Refining a minibinder against a bacterial DUF4062 domain-containing protein

Target sequence: MKRKLQVFVSSTFTDLIEERQAAVSAILKAGHIPAGMELFTAADRSQMDIIKNWIDESDVYMLILGGRYGSIEPTTGKSYTELEYDYAVEKGKALFAVVITKDALEKKVKEHGTDFIELKEPKPLADFKDKVLSNMSSFFEDVKDIRLCVHESLSDFSANRKLKGWFQQMKIIDTHHLAEEIKKAK

Starting binder sequence: MREEIEEIIKYLKEKPDDPEAKAFGDELEFLYKQFDGEDDYDEELLLDYAYFNYNKVIEMKKQ

Structure prediction before any mutation:
């Protein structure tokens, strides 16, 4: 009976859609559960408490760091992505990060324009990137690098960390909300 | 079953005034199409992913 690990995936969203999809797909193919959705507009303190609870219940935290810092939490002045990362580190989570290469970022900017690069908060992003690179992290050029990093990191954590994960008798997924909404929509 | 995941995807993508649900539906559709026809695909795991993470969407909206 193989333990399913719950993996929280943290990233900015609109600039990293393909990268998130590659990570989520790789986690699922490894037999694990990706958790946490990056919301487009999340920007208040009550959402951060919910996100902290999601990180607490996850076995593994993954960061995908691209060219943008993300939305700012007004009390701290930090992006939500950085707050999530800092919390995961503080809690001693099994953690890994994939960081975009300079060449890959330049390609994204050439293809999509400056919306894929941080123009307003370049110094906070640079500082955050330096912090991430000082810990366990890998670079990515494309989605193949992300898939490889997920595979290697989850294999390592499964072998070398005491992780709870999902066992049959310990986790029951509540299906009532979505199932009832679909039933009513028919 | 595969019909169940297809029904979930359709519902989420068509949900009015819910951009988070629509984004999740688009993601599920991408995953479903990517896994379609693969022998190592665990359809129960994709359903677990869908139900579990929809609850996260609901939690986020209850601020």
């Amino acid at each position: 009976m193989k333990r399913k690990l719950q993996v929280f995936v943290s990233s900015t969203f609109t600039d990293l859609i393909e990268e998130r999809q590659a990570a989520v797909s790789a986690i699922l193919k490894a037999g694990h559960i990706p958790a946490g959705m990056e919301l487009f507009t999340a920007a208040d303190r009550s959402q951060m408490d919910i996100i902290k609870n999601w990180i607490d219940e996850s076995d593994v935290y993954m960061l995908i760091l691209g060219g943008r810092y993300g939305s700012i939490e007004p009390t701290t002045g930090k992006s939500y992505t950085e707050l999530e990362y800092d919390y995961a580190v503080e809690k001693g989570k099994a953690l890994f990060a994939v960081v975009i290469t300079k060449d890959a970022l330049e390609k994204k900017v050439k293809e999509h324009g400056t919306d894929f690069i941080e123009l307003k908060e370049p110094k906070p992003l640079a500082d955050f990137k330096d912090k991430v690179l000082s810990n366990m992290s890998s670079f990515f050029e494309d989605v193949k690098d992300i898939r490889l990093c997920v595979h290697e990191s989850l294999s390592d954590f499964s072998a070398n960390r005491k992780l709870k994960g999902w066992f049959q008798q310990m986790k029951i997924i509540d299906t009532h909300h979505l199932a009832e909404e679909i039933k009513k929509a028919k | 079953m595969r019909e169940e995941i297809e029904e979930i995807i359709k519902y989420l993508k068509e949900k009015p005034d819910d951009p988070e649900a629509k984004a999740f539906g688009d993601e599920l559709e991408f995953l479903y199409k990517q896994f379609d026809g693969e022998d190592d695909y665990d359809e129960e795991l994709l359903l677990d992913y869908a139900y579990f993470n929809y609850n996260k969407v609901i939690e986020m909206k209850k601020q």

The target is a bacterial DUF4062 domain-containing protein, and the binder is a 63-residue, three-helix design. The site includes a target helix bearing V24, S25, L28 and K29, a strand with I33 and P34, a loop from G36 to F40, and a helix with Q47, I50, W54 and E57. The binder's second and third helices lie across this surface, while its first and third meet the target's C-terminal helix around L178, E181 and I182. All structures here are modeled, so every effect on binding is a prediction, not a measurement.

The first variant pairs E7→K with N53→D. Binder E7 forms a salt bridge with target K186, and binder N53 hydrogen-bonds to the backbone of target P34. Predicted affinity is far lower than at the start, and no reliable pose emerges. Lysine may repel target K186, and aspartate cannot donate a hydrogen bond as asparagine does, so either mutation could be responsible.

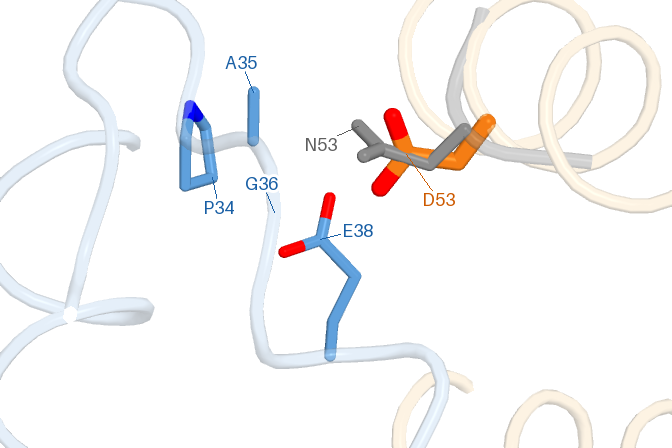
N53→D beside target P34, A35 and G36, with the old side chain gray, the new one orange and target residues blue. Each close-up shows one of several predicted models, with close polar atoms joined by dashes; some don't hold up in repeat predictions, and the text doesn't count them.

The next variant combines K15→R, F24→R and F35→N. Binder K15 pairs with target E181, binder F24 has no steady partner, and binder F35 rests on target S25, L28 and K29. It ranks far worse than the starting design. Its placement is too uncertain to read contacts from, but making two aromatic residues polar may cost hydrophobic packing at the interface or within the binder.

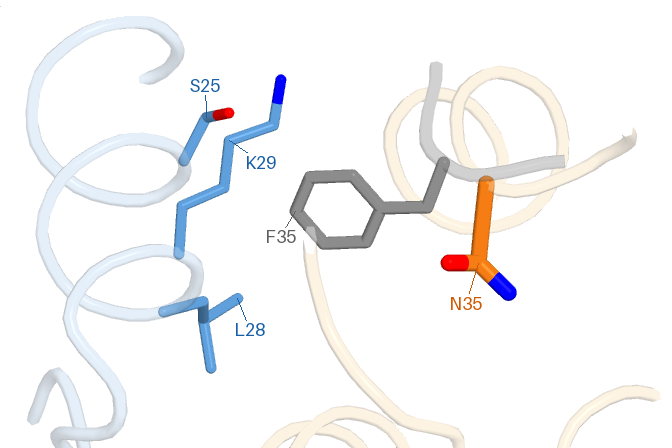
F35→N near target S25, L28 and K29, with the variant laid onto the starting design's pose.

E20→Q, E27→W and Y49→H come together. The two glutamates only graze the target, whereas binder Y49 sits against target V24, L28 and P34. The set is predicted to destabilize the complex greatly, and yields no dependable pose. Histidine, smaller and more polar than tyrosine, may cover that nonpolar patch poorly, though the other mutations could contribute.

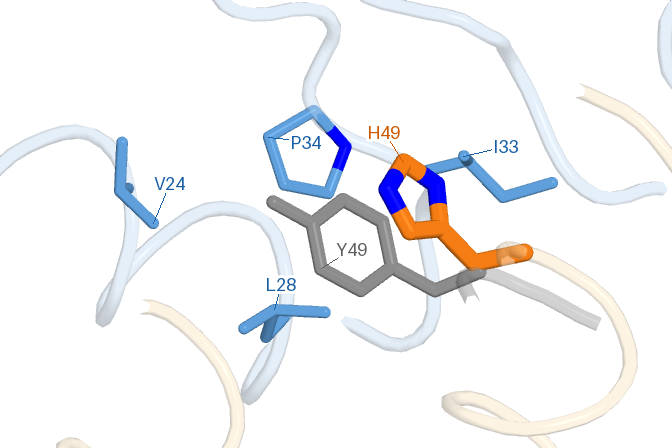
Y49→H among target V24, L28, I33 and P34.

F24→L and F30→I replace two binder rings, the first without a consistent contact and the second lying on target Q21. This variant is inferior to the start by the score. The new leucine reaches target E38, but the isoleucine hardly meets target Q21, and the binder shifts, losing polar links to target E181 and K186. Those losses plausibly outweigh the gains.

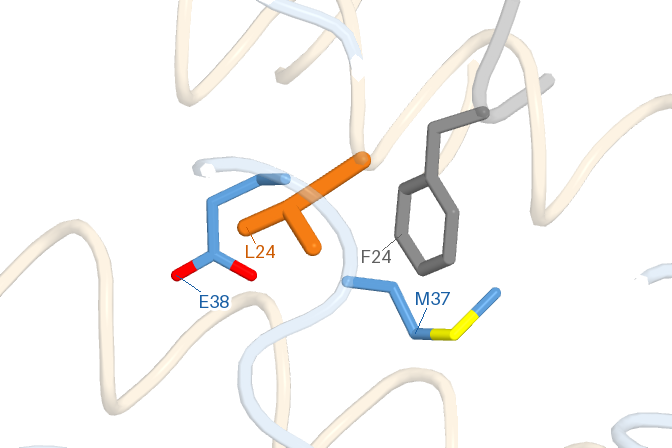
F24→L next to target M37 and E38.

F24→L now accompanies K56→I. Binder K56 lies along target W54 and forms a salt bridge with target E57. Predicted affinity is lower than at the start. The isoleucine touches target L39, F40 and W54, but the salt bridge is gone, as are contacts with target I173 and W166. Extra nonpolar contact may not repay the lost charge pair, although F24→L could also matter.

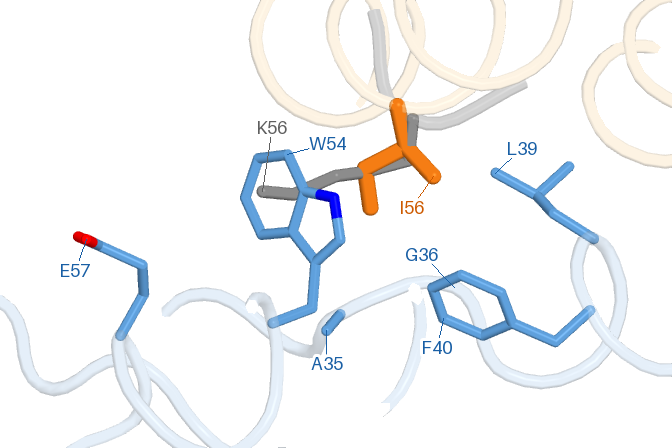
K56→I with target L39, F40, W54 and E57.

D48→I and Y49→L alter neighbors on the binder's third helix, where the aspartate touches target I173 and the tyrosine covers target V24, L28 and P34. The pair ranks far worse than the start, with no trustworthy pose. Since another substitution of binder Y49 also fared poorly, its large ring may be important, though neither variant isolates it.

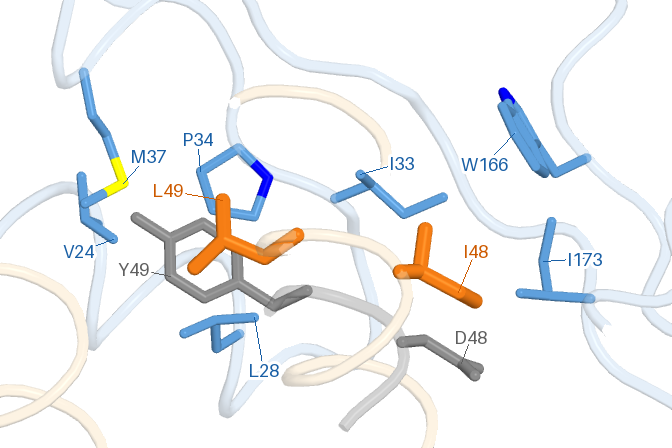
D48→I and Y49→L near target V24, L28, P34 and I173.

Another variant carries E20→D, F30→Y and Y54→F. Binder E20 skims target L39 and F40, binder F30 meets target Q21, and binder Y54 contacts target L178 and hydrogen-bonds to target E181. Relative to the start, these mutations are predicted to destabilize the complex. All three new residues touch the target, but target E181 loses both that hydrogen bond and its salt bridge with binder K15, which may explain the decline.

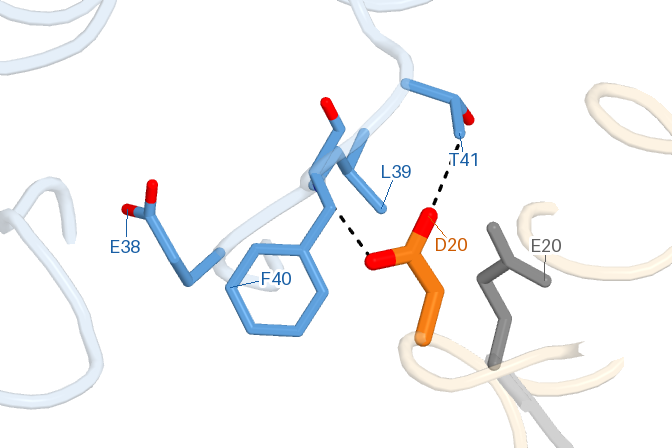
E20→D beside target E38, L39, F40 and T41.

E20→Y is tried with L45→A and D48→L. Binder E20 brushes target L39 and F40, binder L45 contacts target K4, L28, G31 and I33, and binder D48 touches target I173. Predicted affinity is far higher, and all three mutations carry forward in the best design so far. The tyrosine lies on target F40, the alanine on target G31, and the new leucine on target K4, I33 and W166. Binder D42 also gains a salt bridge with target K4. A small residue at 45 may let the helix settle while leucine at 48 covers nonpolar surface ill suited to aspartate, but the credit cannot be divided.

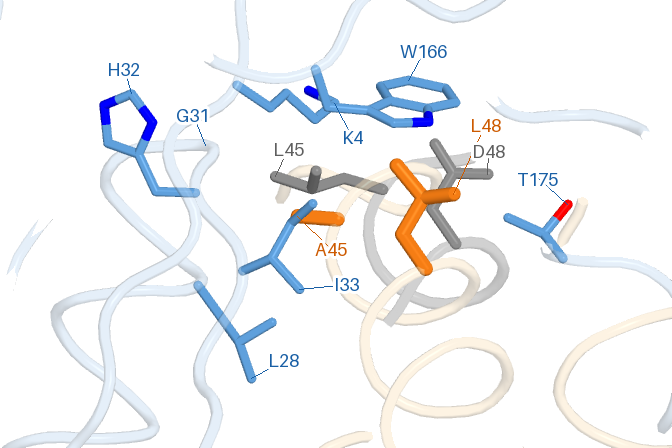
L45→A and D48→L with target K4, G31, I33 and W166.

On this new background come Y49→E and Q63→R. Binder Y49 still covers target V24, L28 and P34, and binder Q63 touches target I50. By the score, the variant is far inferior. The arginine gains a salt bridge with target D49, but the glutamate keeps only target P34 and approaches the like charge of target E38, and the pose moves. Placing an acid on a nonpolar patch is probably the larger cost.

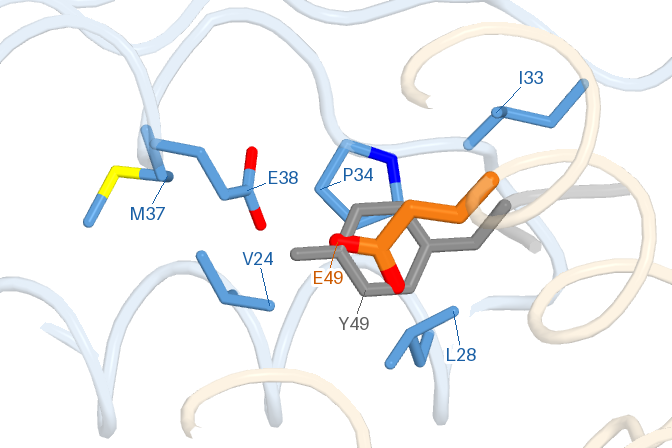
Y49→E near target V24, L28, P34 and E38.

N55→T and M60→W follow. Binder N55 hydrogen-bonds to the backbone of target D174, and binder M60 nestles against target Q47, I50 and I51. This variant ranks worse than the best design so far. Threonine makes no lasting contact, while tryptophan adds target F40, T41 and A42. The binder shifts and its first helix loses contacts, suggesting that a bulky residue can gain locally while disturbing the fit elsewhere.

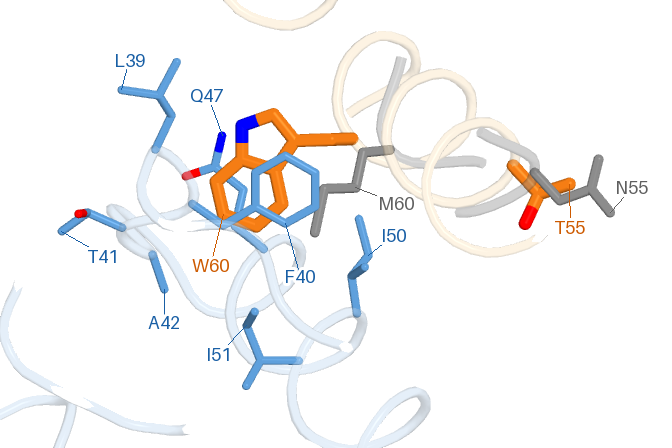
M60→W and N55→T, with target F40, Q47, I50 and I51.

The next set is E7→D, N53→D and E59→P. Binder E7 pairs with target K186, binder N53 engages target W54 and the P34 backbone, and binder E59 touches target I50. Predicted affinity is much lower. Positions 7 and 59 disengage, the aspartate at 53 bonds to the backbone of target G36 instead, and the binder is displaced. Proline may disrupt the helix, and both aspartates give up their predecessors' polar partners.

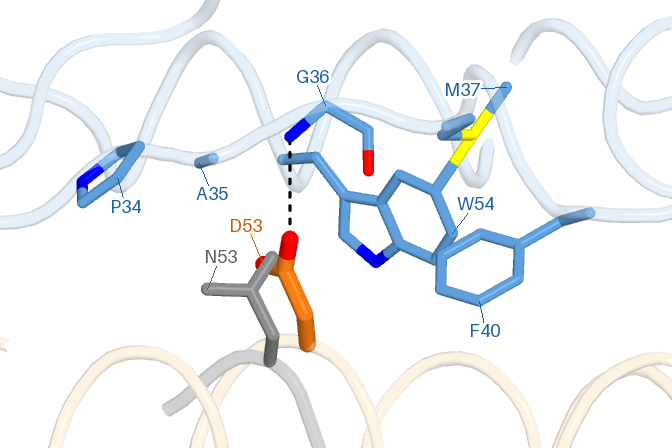
N53→D with target P34, G36 and W54.

E4→Q and D42→Q each neutralize an acid. Binder E4 has no regular partner, while binder D42 pairs with target K4 and touches target G31. The variant is superior by the score and becomes the best design so far. Binder Q4 stays free, but binder Q42 lies against target K29 and hydrogen-bonds to its backbone. Binder Y41 also gains hydrogen bonds with target R3 and K4. These additions may more than replace the salt bridge.

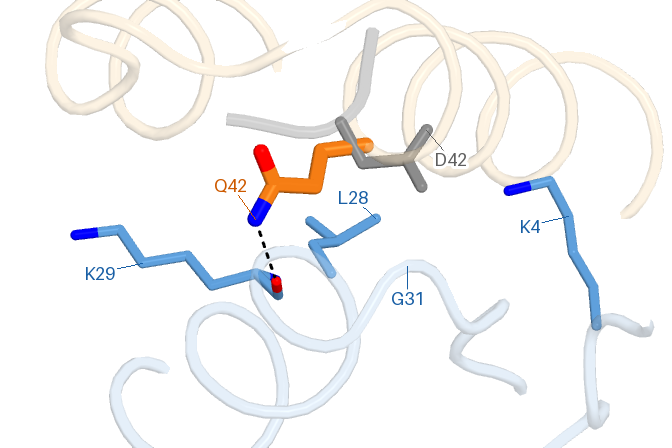
D42→Q among target K4, L28, K29 and G31.

With both glutamines retained, F24→M joins M60→T. Binder F24 now touches target L39, and binder M60 spans target F40, Q47, I50, I51 and W54. The pair is predicted to destabilize the complex severely. Position 24 loses its contact, threonine only just reaches target I50, and the pose changes. A short, branched side chain probably cannot fill the space that flexible methionine occupies at 60.

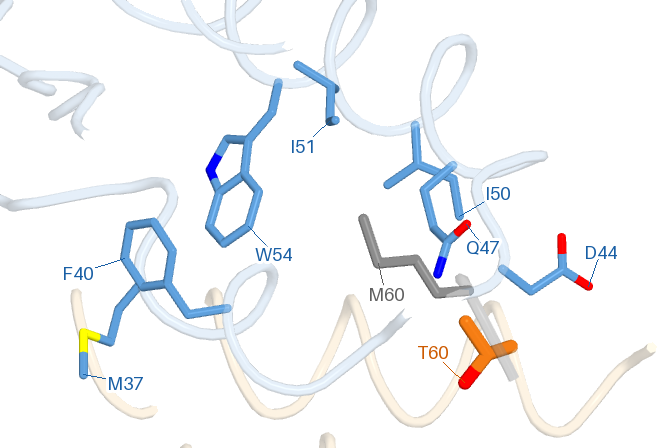
M60→T near target F40, Q47, I50, I51 and W54.

A45→L and L48→Y revisit the third helix, where the alanine meets target L28, G31 and H32, and the leucine meets target K4, I33 and W166. The result ranks far worse than the best design so far. Leucine at 45 reaches target K4, G31 and I33, while tyrosine keeps target I33 but trades target K4 and W166 for I173. Enlarging both residues may crowd the helix, consistent with the earlier gain from the set containing A45 and L48.

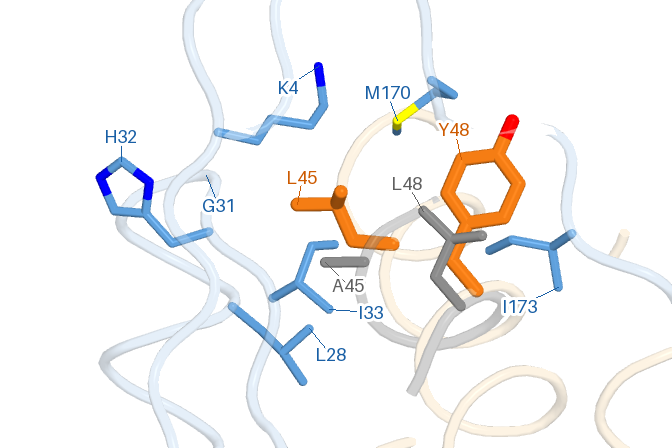
A45→L and L48→Y with target K4, G31, I33 and I173.

I9→L is paired with L31→H. Binder I9 makes no sustained target contact, and binder L31 rests on target V24, S25 and L28. The mutations are predicted to stabilize the complex, and both are kept. Histidine preserves that packing, adds target Q21 and hydrogen-bonds to target S25, while position 9 remains out of contact. Salt bridges form with target R20 and K29, although the one with target K186 is lost. A polar ring may suit this partly polar surface, but an internal effect of I9→L is also possible.

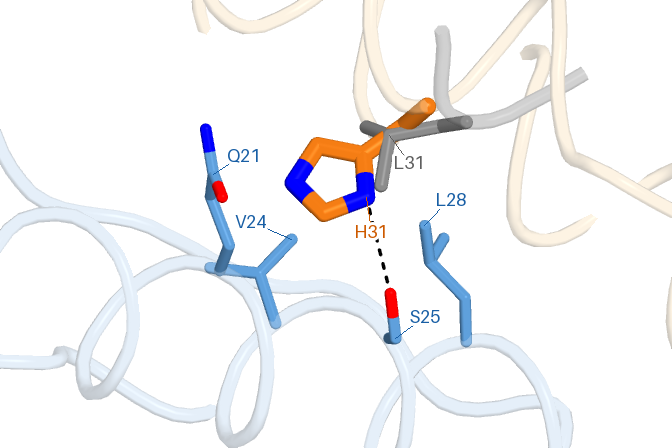
L31→H against target Q21, V24, S25 and L28.

Q4→L and N53→E are made on that design. Binder Q4 now contacts target T175 and L178, hydrogen-bonding to the former's backbone, and binder N53 still engages target P34 and W54. Predicted affinity is lower. Leucine touches target L178, A179 and I182, while glutamate moves to target A35 and G36, and binder K56 loses its salt bridge with target E57. As with aspartate, an acid at 53 may be a poor substitute for the amide.

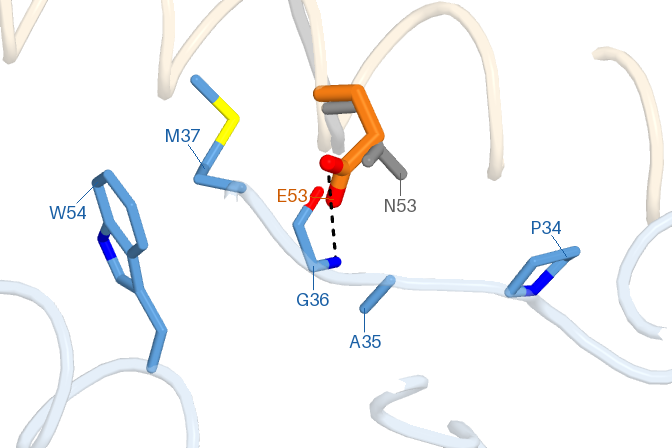
N53→E beside target P34, A35, G36 and W54.

The best design overall carries E4→Q, I9→L, E20→Y, L31→H, D42→Q, L45→A and D48→L, and ranks far better than the start, with a confidently modeled interface.

Final binder sequence: MREQIEEILKYLKEKPDDPYAKAFGDELEFHYKQFDGEDDYQEEALLLYAYFNYNKVIEMKKQ

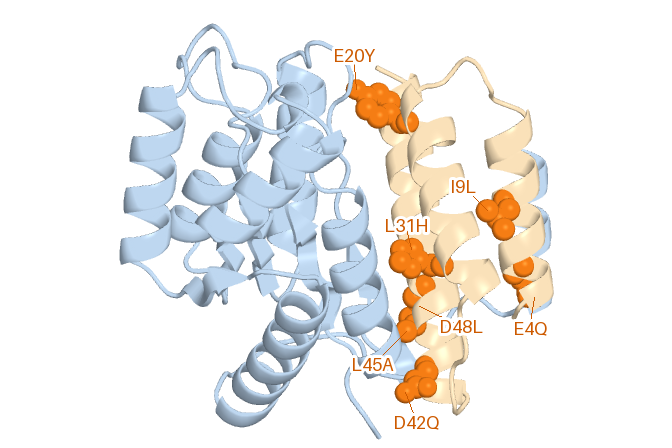
The final complex, with the target pale blue, the binder pale orange and side chains that differ from the start as orange spheres.

The predictions favor an interface carried by the binder's third helix, though these preferences are inferred from mutations made in groups. They favor a small residue at 45 against target G31, leucine at 48 on target K4 and I33, and tyrosine at 49 over target V24, L28 and P34. Farther along, they favor asparagine at 53 for the backbone of target P34, lysine at 56 for target W54 and E57, and flexible methionine at 60 against target I50 and I51.

Around that core, the better-ranked designs place an aromatic ring at 20 on target F40, a polar ring at 31 beside target S25, and an amide at 42 by target K29. The predictions argue against acids at 53, replacing the tyrosine at 49, enlarging 45 and 48 together, and either a bulky or a short residue at 60. They also disfavor gaining local contacts at the price of pushing the binder out of its pose.